Designing a minibinder against a Clostridium IrrE N-terminal-like domain-containing protein

Target sequence: MNKIIKNQVNKLIKKYNTHNAFEIADELGIIVIKEPLDDNINGFYQYFKRNRIIYINSKLDEHNQLIVASHELGHAILHSKLNIVFLEENTFCVKNRYEKEANMFAIELLLQDKILNQYIGYTLDQISAAESIPLELLKLKFKV

Starting binder sequence: QLSEAEKAILKIAMKAFNEYRQKFAEEAEEGDMNQEEIKEIAKKALKVFKEELKKLREELKKQQ

Backbone model:
């Protein structure tokens, strides 16, 4: 699973010469809507009228908006082919496999393997602080 | 972090969001909507979501 998702991310980065989720979404014709949302909602993804749509809570700072966009882009790439109606209706309530896969996509996009060479000898906590990436998200990159 | 009650009302509000959007899809002709039209529907659906969520939170508060 991790190697498949990593390959998909690396292909996108190479094709569009960027690892910025907003730039990739624009290249793919994915609609991004930034609006003030409830404080408990960072963002969500849905498919509607043949368009992939990413919603981002504009109350978040720009860095956290990028993390959320990377997660939602994961849904647009990995889950748009499975059950779009199910993901659209249950994005906030589905915690299992689909959310984990979107997080795996997000961490591979946010932190490429080649950047890790700069962190030889660092703990995950140190990398998390240096890159401003949540520790729990970073841990997904290093699991079996 | 969220209580089960908060998760439930968020799900109900998201359902209202989806129902509004689906109603507009049923009224549209065949053929694709342009991205501007889709953004407008999405923004209106977000307004429905916010209004429903506020209403549900007020109802939950009265039961305390």

All structures and binding effects described here are computed predictions, not measurements.

1. True or false: changing the binder's K to E at position 43 and L to F at position 46 strengthens predicted binding. False; it gets far weaker, and the starting design remains the parent. Binder L46 sits in helix 2, against target E35, L37, F44 and Y55, while K43 grazes target E35. The variant has no reliable placement, so we can only infer that a ring crowds this spot or that the new acid repels E35.

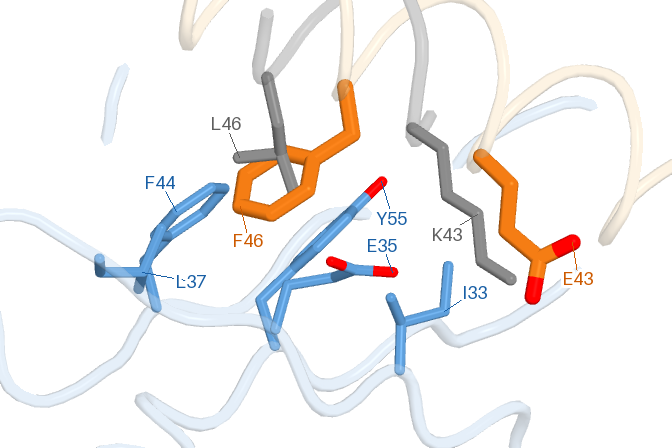
L to F at position 46 and K to E at position 43 near target E35, L37, F44 and Y55, with old side chains gray, new ones orange and target residues blue. Dashes in these pictures mark polar contacts in a single prediction; the description keeps to bonds found in a majority of the models.

2. Do R to F at position 21 and K to R at position 43 improve recognition of the target? Yes, predicted recognition improves, and both edits enter the parent. In helix 1, F21 gives up arginine's hydrogen bond to target Q46 but still lies against target Q46 and F48, a plausible home for an aromatic ring. Binder R43 turns a glancing contact into a salt bridge with target E35, which binder K50 now joins. Either edit could be responsible.

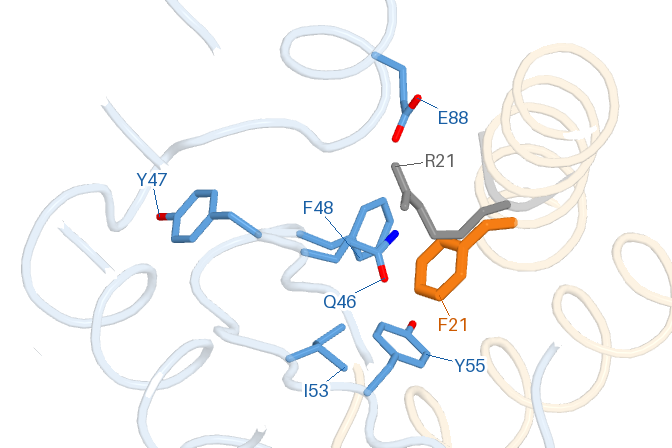
R to F at position 21, beside target Q46, F48 and Y55.

3. Quick check on D to Q at position 32 and L to Q at position 46: gain, loss, or wash? A predicted loss, so the parent stays. The binder's loop loses the salt bridge from D32 to target R50. Meanwhile, binder Q46 only brushes target L37 and Y55, where leucine was well seated. A polar amide probably suits this largely hydrophobic patch poorly, though the missing charge pair may also matter.

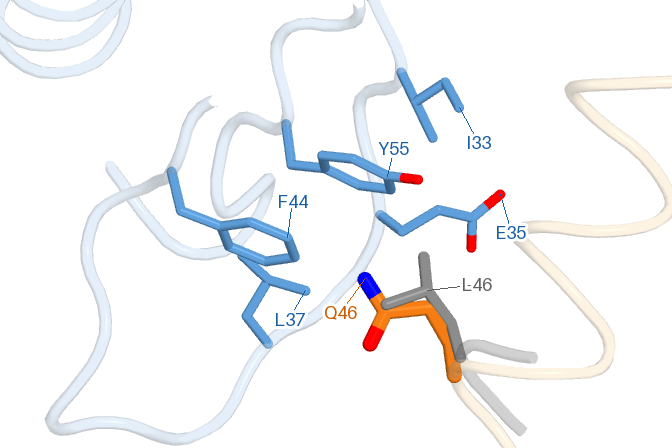
L to Q at position 46, among target L37, F44 and Y55.

4. Is the interaction likely to be reinforced by A to R at position 25 and R to S at position 57? No, it is predicted to be badly undermined. In the parent, small A25 rests on target F48, and R57 pairs with target D38. The variant cannot be placed with confidence. Arginine may be too bulky at 25, and serine is short and uncharged, but we cannot separate these explanations.

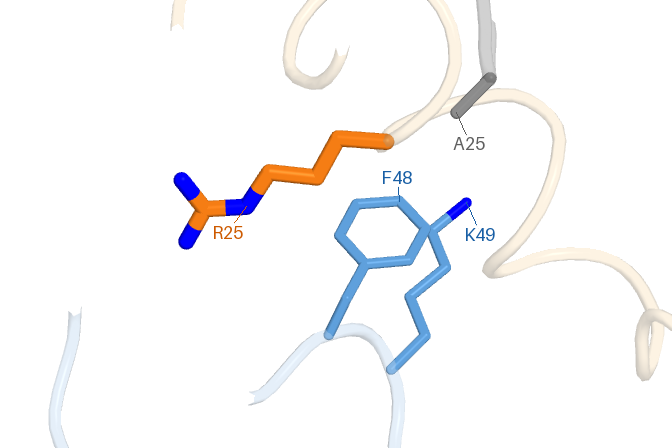
A to R at position 25 near target F48 and K49, with the variant laid onto the parent's pose.

5. True or false: N to Q at position 18 with A to G at position 42 strengthens binding. True, predicted binding improves, and this variant becomes the parent. Binder residue 18 exchanges packing on target V85 for a faint touch on target N83, while binder M14 picks up V85. Glycine at 42 only skims target I33 and Y55, whereas alanine rested on Y55. The helices may settle differently, but these contacts do not readily explain the gain.

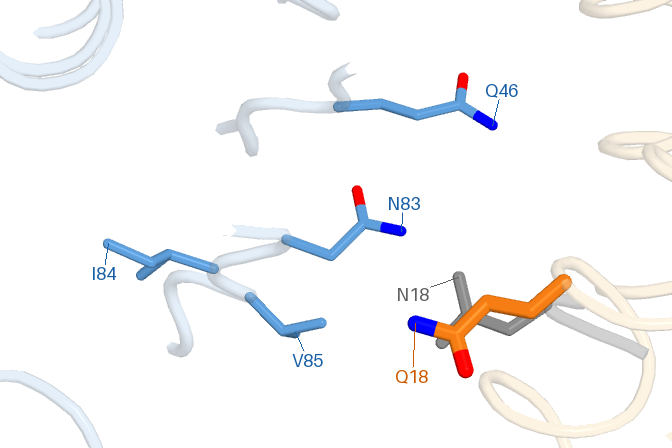
N to Q at position 18, near target Q46, N83 and V85.

6. Do K to R at position 11 and K to E at position 47 confer improved recognition? No; predicted recognition is essentially unaffected, and neither edit is kept. Neither lysine has a steady partner on the target. Binder R11 finds a hydrogen bond to target N90, while E47 stays unengaged. A peripheral hydrogen bond may do little more than replace one with water.

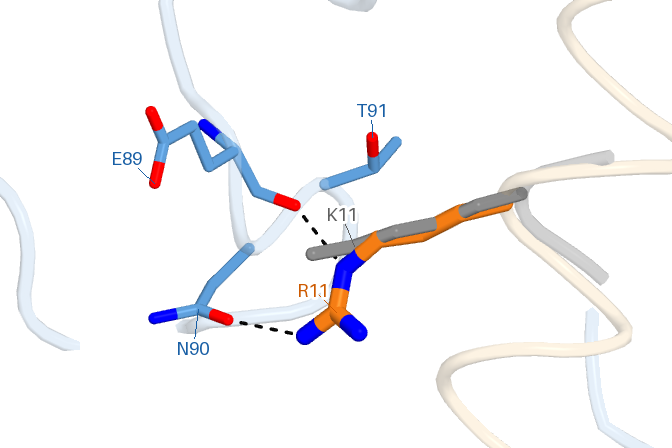
K to R at position 11, near target E89, N90 and T91.

7. Gain, loss, or wash for Q to Y at position 35 with L to F at position 46? A large predicted loss. Binder Y35 still lies on target I31, and its hydrogen bond moves from the backbone of target G29 to that of V32. Binder F46 holds on to target L37 but loses leucine's packing with E35, F44 and Y55. Together with variant 1, this suggests that the ring fits poorly, although it is never tested alone.

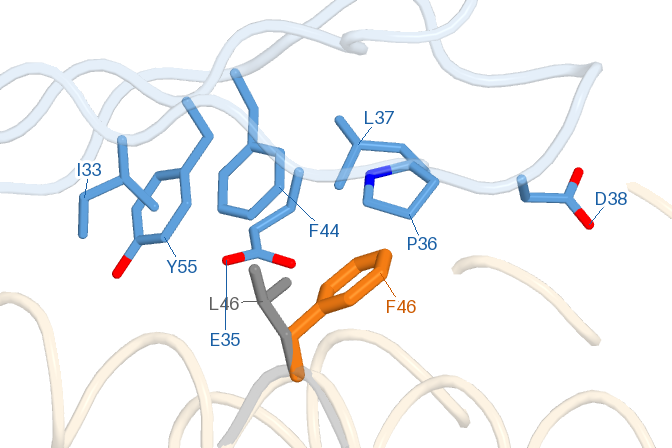
L to F at position 46, beside target E35, L37, F44 and Y55.

8. Are K to H at position 11 and F to A at position 21 likely to reinforce the interaction? No, the prediction is that they severely undermine it. Binder H11 gains a contact with target E89, but A21 scarcely reaches target Q46 and F48, which the ring covered. Binder I38 and I41 now meet F48, while M33 leaves it. The likeliest reading is that this rearrangement cannot replace the missing ring.

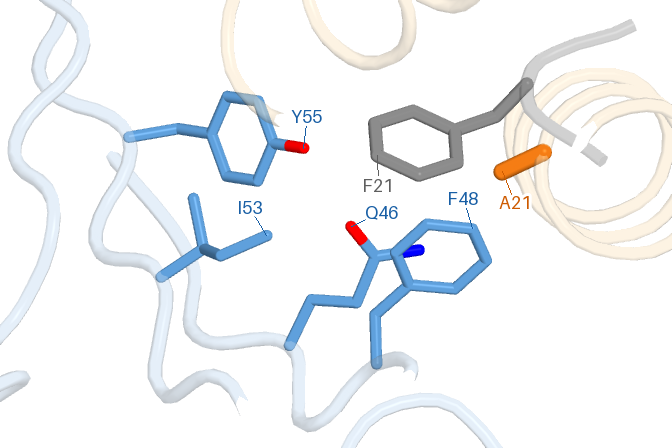
F to A at position 21, facing target Q46 and F48.

9. True or false: K to E at position 7 with Q to V at position 35 strengthens binding. False; predicted binding is essentially unchanged, and the parent stands. Binder residue 7 loses only a light touch on target N90 and T91. Binder V35 keeps the packing on target I31, but its side chain cannot hydrogen-bond to the backbone of target G29. That bond therefore looks dispensable.

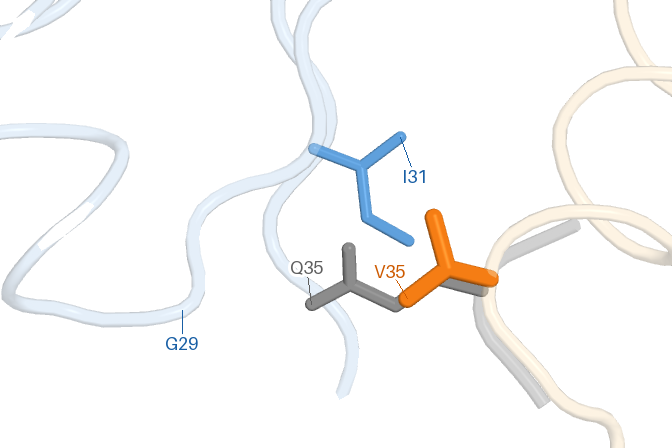
Q to V at position 35, next to target G29 and I31.

10. Do L to R at position 10 and F to L at position 21 give better recognition? No, predicted recognition worsens sharply. Binder R10 seems to gain on leucine's slight contacts, lying against target N40 and I41 and hydrogen-bonding to the N40 backbone. Binder L21 still meets target Q46 and F48, but A25 and M33 lose their hold on F48. Leucine may be a poor substitute for a flat ring, or a charge beside target I41 may be costly.

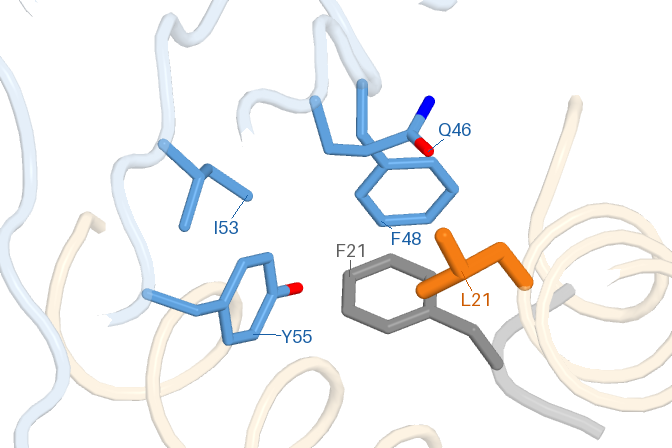
F to L at position 21, facing target Q46 and F48.

11. Quick check on L to I at position 10, E to D at position 30 and F to L at position 49: gain, loss, or wash? A predicted gain, and all three edits carry forward. Where leucine only skimmed target D38, N40 and I41, binder I10 settles against target I41 and L87. Binder L49 touches target I41 more lightly than phenylalanine did, and loop residue 30 has no steady contact either way. The hydrophobic fit of I10 is an appealing explanation, but it is not isolated.

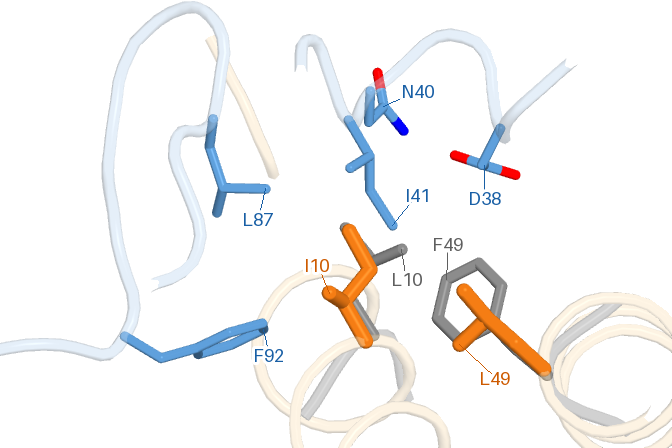
L to I at position 10 and F to L at position 49, around target N40, I41 and L87.

12. Is the interaction likely to be reinforced by L to P at position 46 and R to Q at position 57? No, it is expected to be greatly weakened. Binder P46 keeps target E35, L37 and Y55 but loses F44, which binder L49 picks up. Proline also lacks the backbone NH that a helix relies on, so it may distort helix 2. At binder position 57, the salt bridge to target D38 becomes a hydrogen bond, possibly adding to the cost.

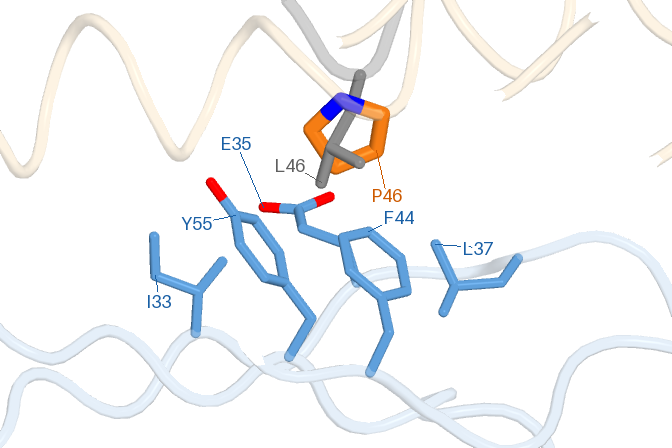
L to P at position 46, among target E35, L37, F44 and Y55.

13. True or false: Q to K at position 1 with I to W at position 38 strengthens binding. False; the prediction hardly moves, so neither is adopted. The binder's first residue loses a faint contact with target E89. Binder W38 keeps target I31 and N51, adds a hydrogen bond to N51, and trades target I53 for F48, while binder M33 leaves F48. There seems to be room for a large ring, but its gains and losses may cancel.

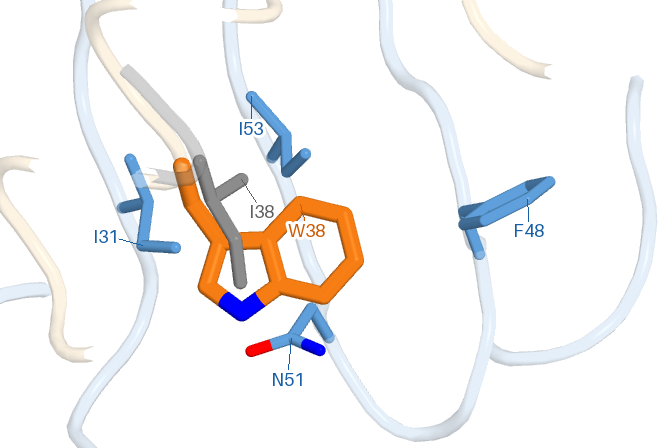
I to W at position 38, among target I31, F48, N51 and I53.

14. Do L to D at position 2 and F to R at position 21 improve recognition? No, predicted recognition worsens. Binder D2 gives up leucine's packing on target N40. Restoring R21 brings back the hydrogen bond to target Q46 and keeps contact with F48, although binder M33 slips off F48. This agrees with variant 2 in suggesting that the ring is worth more than the hydrogen bond, but position 2 may share the blame.

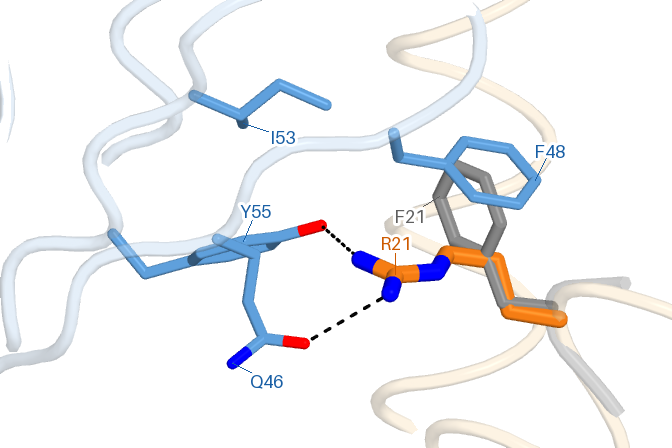
F to R at position 21, beside target Q46 and F48.

15. Gain, loss, or wash for Q to N at position 18 with Q to M at position 22? A predicted wash, leaving the parent in place. Binder N18 grazes target Q46 as well as N83, and M22 rests on target F48, which glutamine only brushed. Extra hydrophobic contact here brings no evident benefit. The harmless return to asparagine also hints that G42 mattered more than Q18 in variant 5.

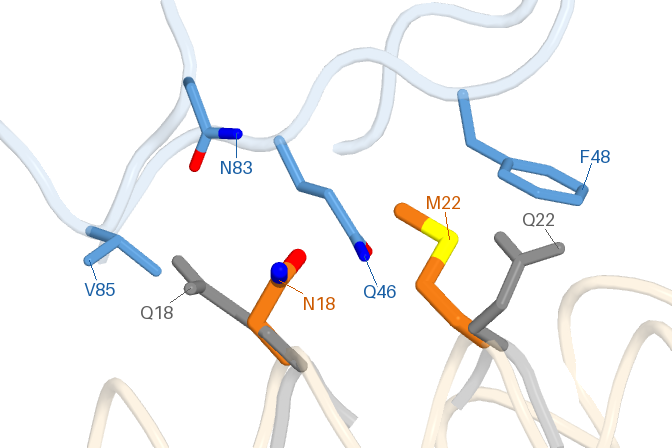
Q to N at position 18 and Q to M at position 22, near target Q46, F48 and N83.

16. Are E to R at position 6, L to F at position 49 and R to Q at position 57 likely to reinforce the interaction? No, they are predicted to undermine it. Binder R6 turns a slight touch on target N40 into a hydrogen bond, and F49 regains fuller packing on target I41. Against that, binder Q57 again offers target D38 a neutral hydrogen bond in place of a salt bridge. The lost charge pair is a reasonable suspect, since variants 4 and 12 also lack it.

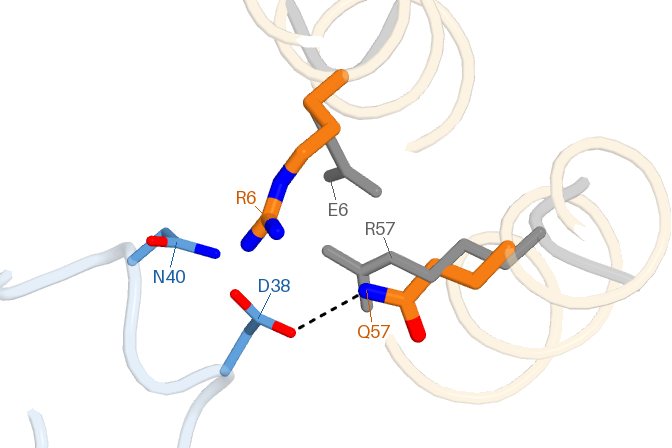
R to Q at position 57 and E to R at position 6, near target D38 and N40.

17. True or false: K to R at position 11 with L to I at position 53 strengthens binding. False; predicted binding stays about the same, and the parent is retained. This time binder R11 has no steady partner, so its earlier hydrogen bond looks unreliable. Binder I53 rests on target D38 just as leucine does, suggesting that either shape serves.

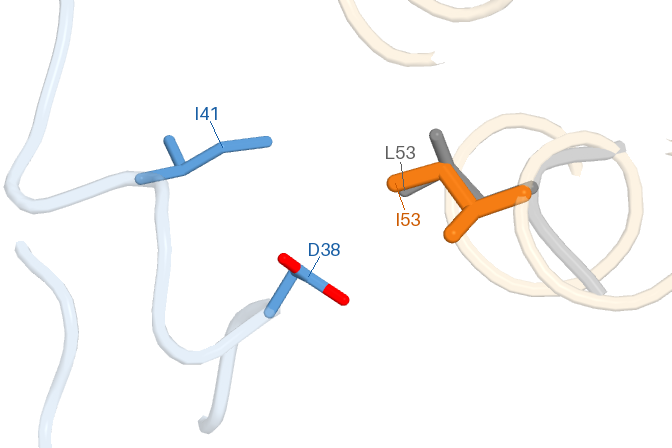
L to I at position 53, near target D38 and I41.

The best design overall is variant 11, which is predicted to bind far better than the start, with a confidently modelled interface. It carries I10, Q18, F21, D30, G42, R43 and L49.

Final binder sequence: QLSEAEKAIIKIAMKAFQEYFQKFAEEAEDGDMNQEEIKEIGRKALKVLKEELKKLREELKKQQ

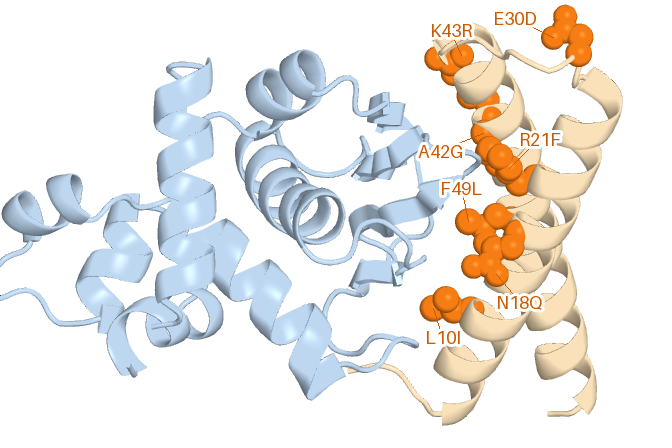
The whole final complex, with the target pale blue, the binder pale orange and side chains that differ from the start as orange spheres.

So what does this target want? The predictions favor hydrophobic cover for its strands, though edits always come in groups and individual credit is inferred. On binder helix 1, that means phenylalanine at 21 against target Q46 and F48, a small residue at 25, and isoleucine at 10 against target I41 and L87. Binder M14 and F17, never varied, cover target F44 and its neighbors. On helix 2, the predictions favor leucine at 46 against target L37, F44 and Y55, a tiny residue at 42, and arginines at 43 and 57 to pair with target E35 and D38. Binder positions 35 and 38 need to cover target I31 but appear to accept more than one shape.

The predictions argue against an aromatic, amide or proline at binder position 46, replacing the ring at 21, and removing the charge at 57. More tentatively, they disfavor arginine at 10 or 25 and an acid at 43. Extra hydrogen bonds at the edge of the interface bring no clear predicted reward.